Researcher: A lone phenylalanine sits in a loop at this site, beside a leucine-rich helix. The target is an archaeal PqqD family protein, possibly one domain of it, and the binder is an 86-residue minibinder.

Target: MLVPPSCIPVRVPCEWSLDGNYGDQTPLMASHGISNRQVVITIQKDFTNIERLLAKLLKAPKSLRRPLDRLNSALWELMDGTRTFDEIVEIMQECYNEDIVPANERCSSSVSQLVELNLVTVNN

Starting binder: SEELDEEFIRYVRDYYRRHGRYPPVEDLRPYIPEAEFPEFARLYAVVALAAAAGVPEEKLFMYVLDYVLYTEAGRPFDFEAYRRLQ

Predicted starting complex, target first:
């Protein structure tokens, strides 16, 4: 539900890449390792026959990728296992200011969704 | 078979064009092997529910995929909570 402030969220090992650009990378972003580019996660799943049929019906691309929005892409880059959630929220507030308000609530919601998708683990 | 899959797709798309909604799942039984129908019905329900809630067609498969991923992780899929995070 809420992410404990002292926990260390960490992305699960998976294929992902940087694609496109959300704008200029500020020096502050660079100092924290935030590229300001779009993170795209490659979905690694063997689809059943039914899943493939529905993918075809719904015109899903053959290679399934989950692109993250600007703020979730930055969060993803920060979750390398070296930072507590408190530290992540502070960095996001510094780099994105009014765009992440209210920072704790929005970061917590994003991290919780990624945990629910088995893309992030939280260590207490 | 691919031929049966193409017939399925044509039926569903034509039905959607005519009615503005996805067909009842029982219409689709002839297209789906009996052994796979329980899986089909569960995933199709997500499509129908998401479409009825106004989710654009291009996002419907991601709802199906996330339902599958939640289920494989042993996590409950609460459609309304999930939709609000999107």
């Amino acid at each position: 539900m809420l992410v404990p402030p002292s926990c260390i969220p960490v992305r699960v090992p998976c294929e992902w890449s940087l694609d496109g650009n959300y704008g200029d990378q500020t020096p502050l972003m660079a100092s924290h390792g935030i590229s300001n580019r779009q993170v795209v996660i490659t979905i690694q799943k063997d689809f059943t026959n039914i899943e493939r049929l529905l993918a075809k019906l719904l015109k899903a691309p053959k290679s399934l990728r989950r692109p993250l929005d600007r703020l979730n892409s930055a969060l993803w880059e920060l979750m390398d296992g070296t930072r507590t959630f408190d530290e992540i929220v502070e960095i996001m507030q510094e780099c994105y200011n009014e765009d992440i308000v209210p920072a704790n609530e929005r970061c917590s919601s994003s991290v919780s969704q990624l945990v629910e998708l088995n893309l992030v683990t939280v260590n207490n | 078979s691919e031929e049966l899959d193409e017939e399925f797709i044509r039926y569903v798309r034509d039905y959607y064009r005519r009615h503005g909604r996805y067909p009842p799942v029982e219409d689709l039984r002839p297209y789906i092997p009996e052994a796979e129908f329980p899986e089909f019905a569960r995933l199709y329900a997500v499509v129908a529910l998401a479409a009825a809630a106004g989710v654009p067609e291009e996002k419907l498969f991601m709802y199906v995929l996330d339902y599958v991923l939640y289920t494989e992780a042993g996590r409950p899929f609460d459609f309304e909570a999930y939709r609000r995070l999107q």

Modeller: Every structure and every effect on binding here comes from prediction, with no laboratory measurement. The binder's first and third helices lie against the target helix running from Asn49 to Leu58. Its fourth helix reaches the target's Ile43, Phe47, Arg66 and Leu117.

Researcher: Is binding lost with Leu65→Val in the binder's fourth helix?

Modeller: No, a gain is predicted, and this becomes the current lead. Leucine touches the target's Ile43 and Phe47, while valine keeps Phe47. The binder's Phe61 and Leu69 pick up contacts, so the shorter side chain may let the helix settle better.

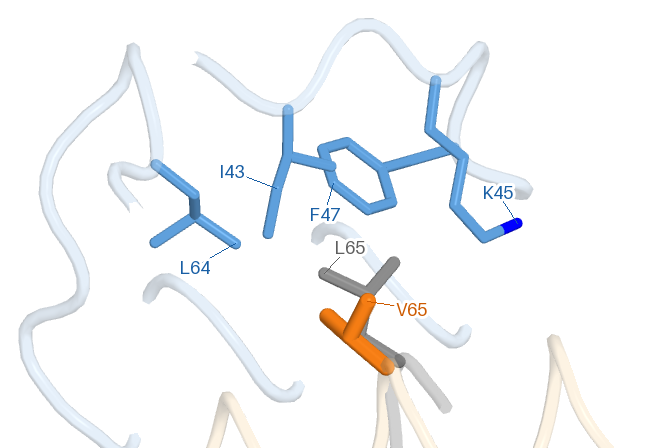
Leu65→Val near target Ile43 and Phe47, with the old side chain gray, the new one orange and target residues blue. These views use one predicted model apiece and draw its polar contacts as dashes; the description keeps to bonds found in a majority of the models.

Researcher: What happens to binding with Phe8→Met, in the first helix?

Modeller: It likely stays put, so the lead stands. The ring touches target Leu53 and Leu57, and methionine only Leu53. The binder's Ile9 also reaches Leu53 now, perhaps compensating.

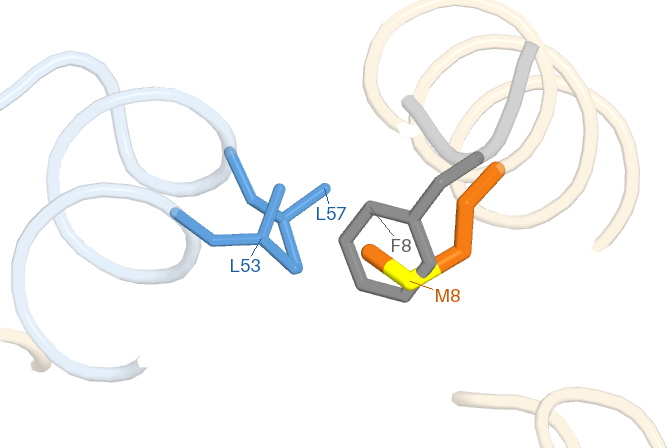
Phe8→Met beside target Leu53 and Leu57.

Researcher: I need a binder at least as good as the current lead. Does Glu36→Asp/Phe61→Tyr clear that bar?

Modeller: Yes, it is predicted to match the lead, which stays. Aspartate, in the third helix, still touches target Ile50. Tyrosine keeps the ring's broad contact around target Phe47, Leu54 and Leu58. It adds a hydrogen bond to target Glu51's backbone, but the binder's Val65 loses Phe47.

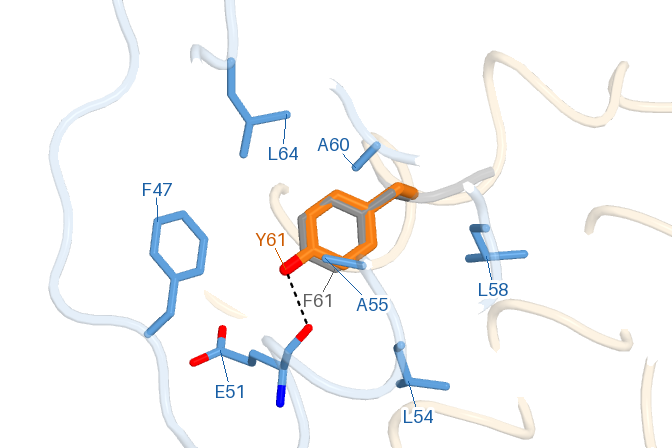
Phe61→Tyr among target Phe47, Glu51, Leu54 and Leu58.

Researcher: Would swapping the current lead for Phe8→Leu/Met62→Gln improve our hit?

Modeller: No, the prediction is a setback. Leucine loses target Leu57 and only grazes Leu53. Glutamine, in the fourth helix, keeps target Leu64 but loses Ile43. Both give up hydrophobic contact, so either could be responsible.

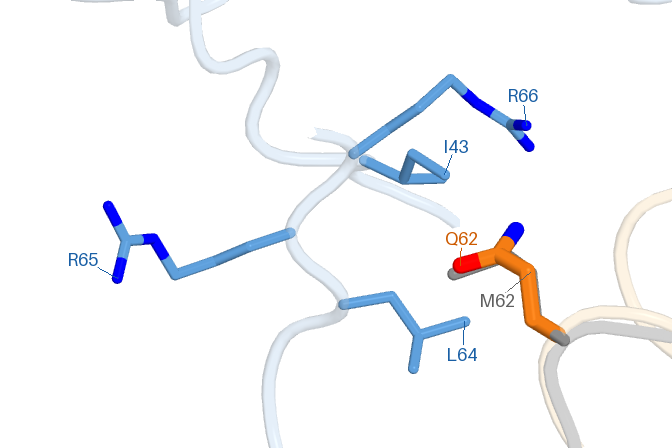
Met62→Gln near target Ile43 and Leu64.

Researcher: Is binding lost with Tyr70→Ile/Leu85→Ala?

Modeller: No, it is predicted to strengthen, and both mutations enter the lead. Isoleucine, in the fourth helix, stays against target Leu117 but gives up tyrosine's hydrogen bond to Glu116. Alanine, in the fifth, merely brushes target Gln113, where leucine rested. These losses don't explain the gain, and neither mutation can take the credit alone.

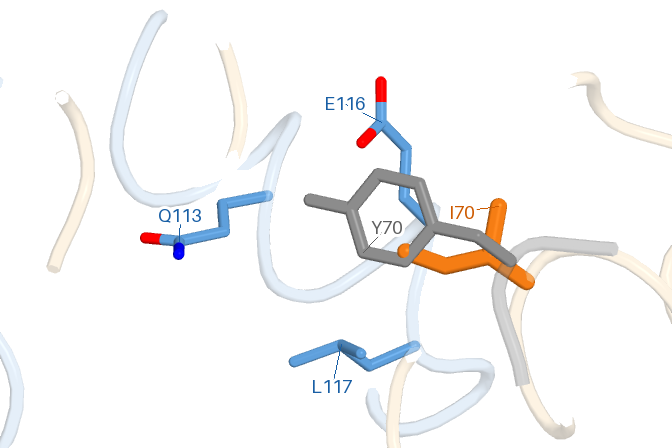
Tyr70→Ile beside target Glu116 and Leu117.

Researcher: What does Ala48→Val do to binding?

Modeller: Likely nothing, and the lead is unchanged. Neither side chain at this third-helix position makes lasting contact with the target.

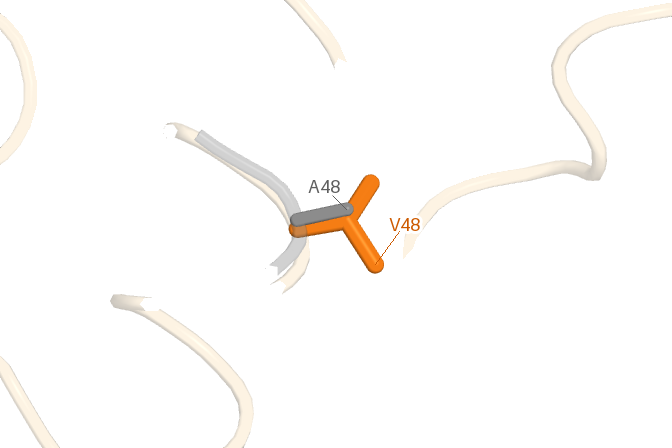
Ala48→Val, with no target residue near enough to draw.

Researcher: Is Val65→Ser/Ala85→Gly at least as good as the current lead?

Modeller: No, it falls short in the prediction. In this lead valine touches both Ile43 and Phe47 of the target, whereas small, polar serine only skims Leu64. Glycine brushes target Gln113 as alanine does. Uncovering the hydrophobic pair is a plausible cost, though glycine could also loosen its helix.

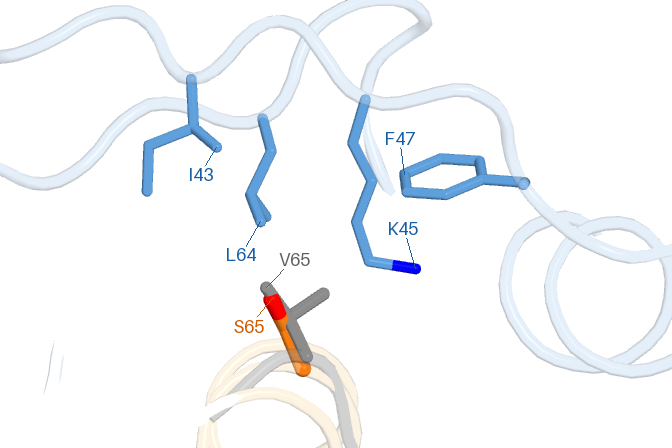
Val65→Ser near target Ile43, Phe47 and Leu64.

Researcher: Would Phe40→Leu/Met62→Glu be an improvement?

Modeller: No, weaker binding is expected. Leucine, in the third helix, keeps the contact with target Ile50. Glutamate loses methionine's hold on target Ile43, and the binder's Val65 comes away from Ile43 and Phe47. A charge may suit that greasy patch poorly, but the two mutations aren't separated.

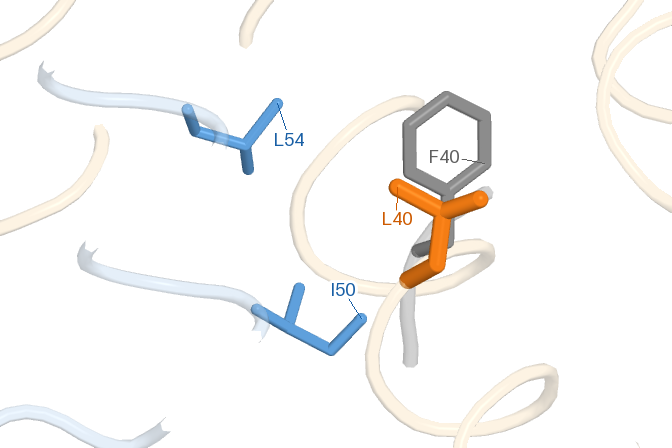
Phe40→Leu near target Ile50 and Leu54.

Researcher: Do we lose binding with Met62→Ile/Arg75→Gly?

Modeller: Yes, predicted binding declines. Isoleucine still touches target Ile43, but glycine removes the contact that Arg75 makes from a binder loop to target Glu116. The cost could lie there or in isoleucine's branched shape.

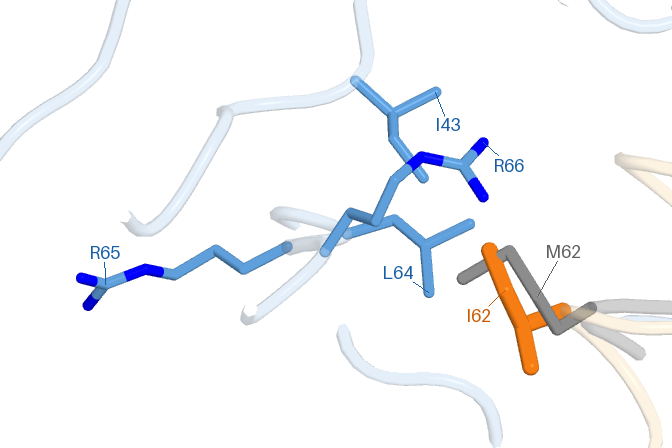
Met62→Ile near target Ile43 and Arg66.

Researcher: What happens with Ile9→Glu/Val12→Ile?

Modeller: Binding likely holds steady, and the lead stays. Both first-helix positions keep touching target Leu57. Glutamate adds a salt bridge to target Lys56, while the binder's Arg13 loses its hydrogen bond to that lysine's backbone, possibly an even trade.

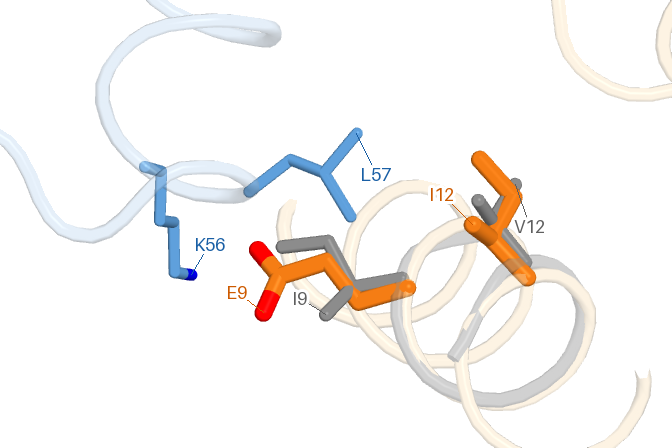
Ile9→Glu/Val12→Ile beside target Lys56 and Leu57.

Researcher: Does Phe61→Met/Leu69→Thr meet the standard of the current lead?

Modeller: Yes, it is predicted to surpass it, and both mutations carry forward. Methionine keeps all the ring's target contacts except Leu64. Position 69, also in the fourth helix, switches from target Lys45 to Leu117 and Asn118, and the binder's Met62 gains target Arg66. Better seating of this helix may be the reason, though neither mutation is isolated.

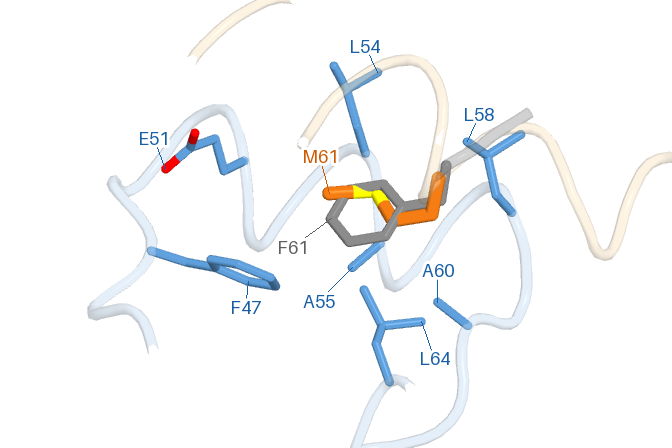
Phe61→Met among target Phe47, Leu54, Leu58 and Leu64.

Researcher: Would trading the current lead for Val65→His help?

Modeller: No, it is modelled as a lateral change, so valine stays. Histidine gives up target Phe47, keeps Ile43, and adds Lys45 and Leu64. Unlike serine, it seems large enough to keep this surface covered.

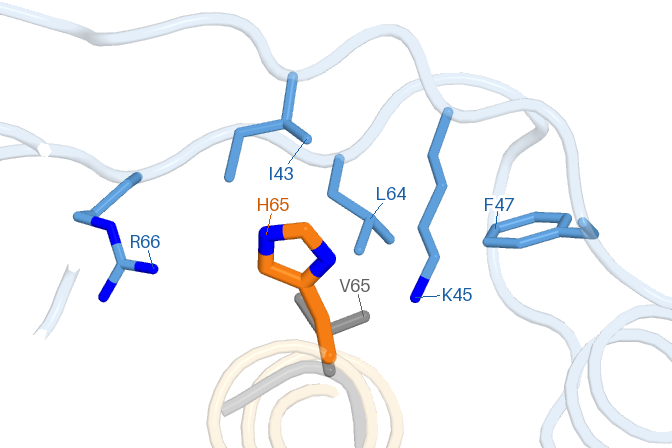
Val65→His near target Ile43, Lys45, Phe47 and Leu64.

Researcher: Is binding lost with Met61→Ile?

Modeller: No, it is expected to be preserved, with no change of lead. Isoleucine drops target Phe47, Glu51 and Leu54, keeps Ala55, Leu58 and Ala60, and adds Leu64. Filling part of this hydrophobic pocket appears sufficient.

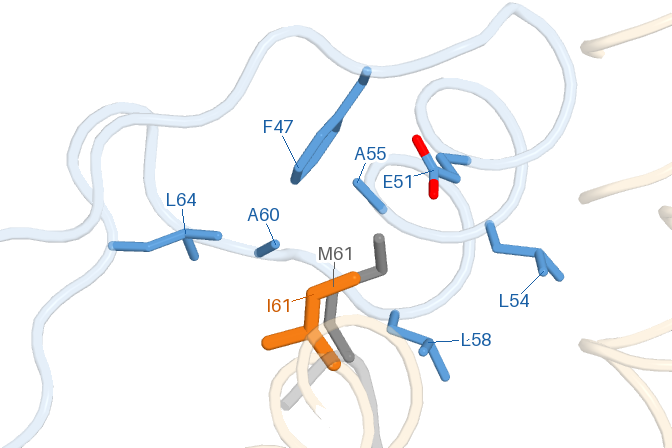
Met61→Ile near target Ala55, Leu58, Ala60 and Leu64.

Researcher: How does binding respond to Val12→Leu/Ile32→Ala?

Modeller: It likely stays level, so neither is kept. Leucine touches target Leu57 as valine does. Alanine, in a binder loop, lets go of target Ile50, which the third helix still covers, perhaps making that contact dispensable.

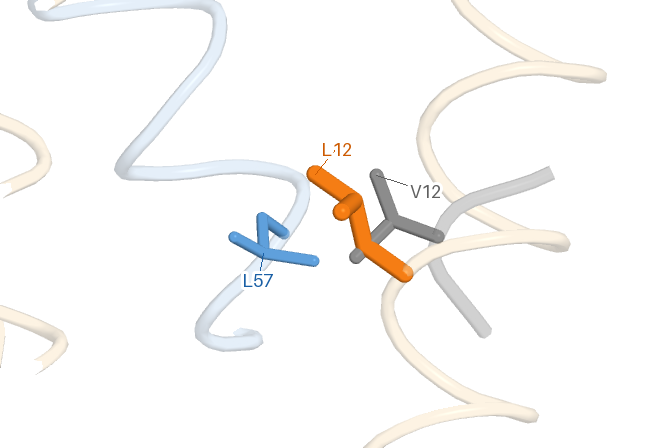
Val12→Leu beside target Leu57.

Researcher: I need to match the current lead or beat it. Does Asp66→Asn/Thr69→His do that?

Modeller: No, it is predicted to fall far short. Neutral asparagine loses the salt bridge to target Arg66 and hardly reaches Leu117. Histidine leaves target Leu117 and Asn118 for Lys45, and the binder's Ile70 loses Glu116 and Leu117. This end of the helix seems to lose its anchoring, though the blame can't be divided.

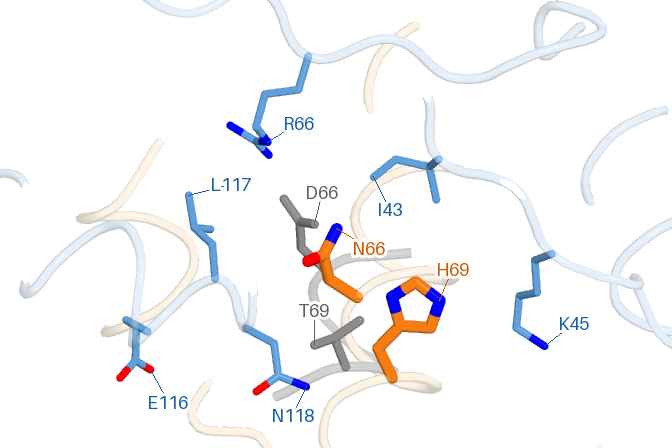
Asp66→Asn/Thr69→His near target Lys45, Arg66, Leu117 and Asn118.

Researcher: Would switching to Met61→Val improve our hit?

Modeller: No, the prediction is a sideways move, and methionine stays. Valine reaches only target Ala55, Ala60 and Leu64, losing Phe47 and the helix leucines. The contacts don't explain why that costs so little.

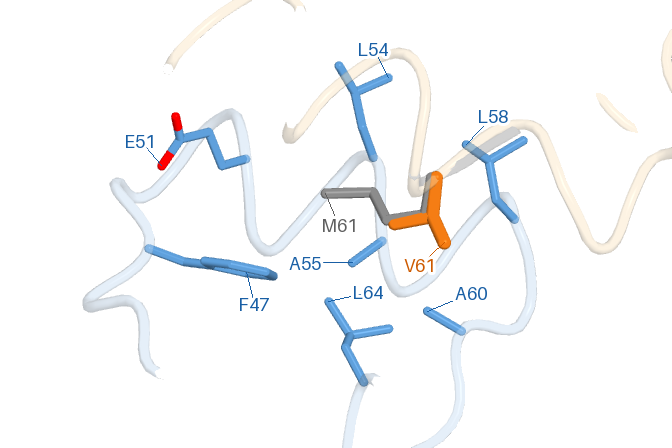
Met61→Val near target Ala55, Ala60 and Leu64.

Researcher: Does Phe8→Met/Phe40→Ile lose binding?

Modeller: No, predicted binding is maintained, and the lead stands. Methionine again keeps target Leu53 without Leu57, and isoleucine takes over the ring's contact with target Ile50. Neither position appears to need an aromatic ring.

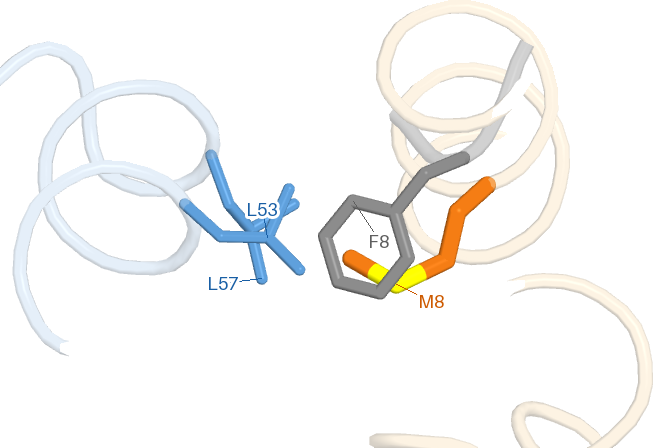
Phe8→Met beside target Leu53 and Leu57.

Researcher: What happens to binding with Met62→Gln alone?

Modeller: It likely goes down. Glutamine still touches target Arg66 but loses Ile43. The two side chains are similar in length, which suggests that methionine's nonpolar character matters here. This mutation may also account for some of the decline in its earlier paired step.

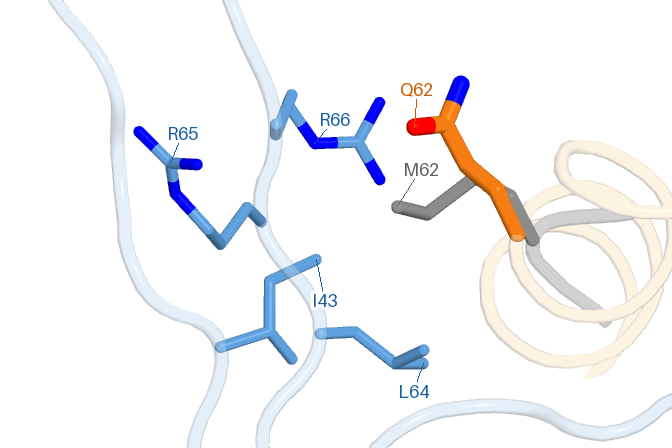
Met62→Gln near target Ile43 and Arg66.

Researcher: Does Met61→Tyr clear the bar set by the current lead?

Modeller: Yes, it is expected to equal the lead without replacing it. Tyrosine keeps methionine's contacts, adds target Leu64 and hydrogen-bonds to the backbone of target Glu51. As before, the binder's Val65 loses target Phe47, which may offset the additions.

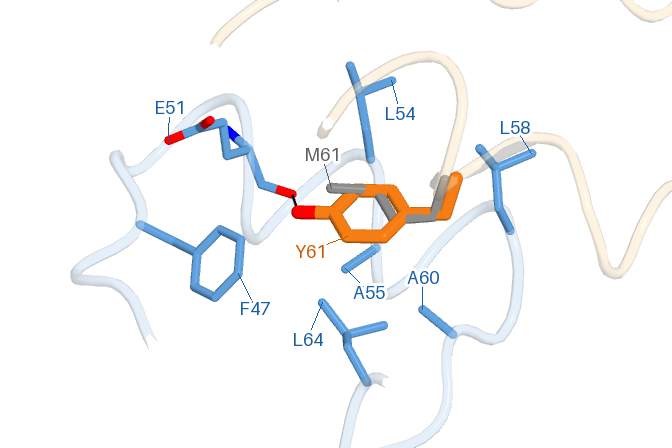
Met61→Tyr among target Phe47, Glu51, Leu54 and Leu64.

Researcher: Which design comes out best overall?

Modeller: The one carrying Phe61→Met/Leu65→Val/Leu69→Thr/Tyr70→Ile/Leu85→Ala. It is predicted to bind far better than the start, with a confidently modelled interface.

Final binder: SEELDEEFIRYVRDYYRRHGRYPPVEDLRPYIPEAEFPEFARLYAVVALAAAAGVPEEKLMMYVVDYVTITEAGRPFDFEAYRRAQ

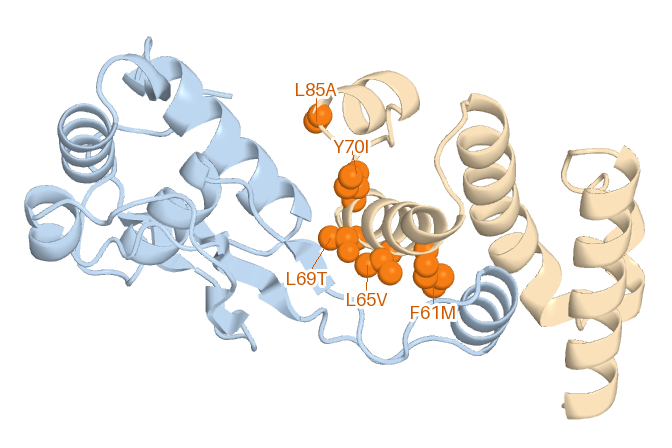
The whole final complex, with the target pale blue, the binder pale orange and the side chains that differ from the start as orange spheres.

Researcher: So what does this target want from a binder?

Modeller: The predictions favor a fourth helix that bridges the target's Ile43 and Phe47 patch and its Arg66 and Leu117 region. On the binder, that means methionine at 62, valine or histidine at 65, and aspartate at 66 for the salt bridge. Thr69 and Ile70 lie against target Leu117 and Arg75 against Glu116, although the support for these and for Asp66 comes from paired mutations.

Binder position 61 accepts hydrophobic or aromatic side chains from valine to tyrosine. Positions 8, 12 and 40 cover the target's Leu53, Leu57 and Ile50 and tolerate several nonpolar substitutes. Extra hydrogen bonds or salt bridges don't guarantee a predicted gain.

The predictions argue against glutamine at binder position 62 and, most strongly, against Asp66→Asn/Thr69→His. Leucine at 8, leucine at 40, glutamate or isoleucine at 62, serine at 65 and glycine at 75 or 85 deserve caution, though each appears only in a losing pair.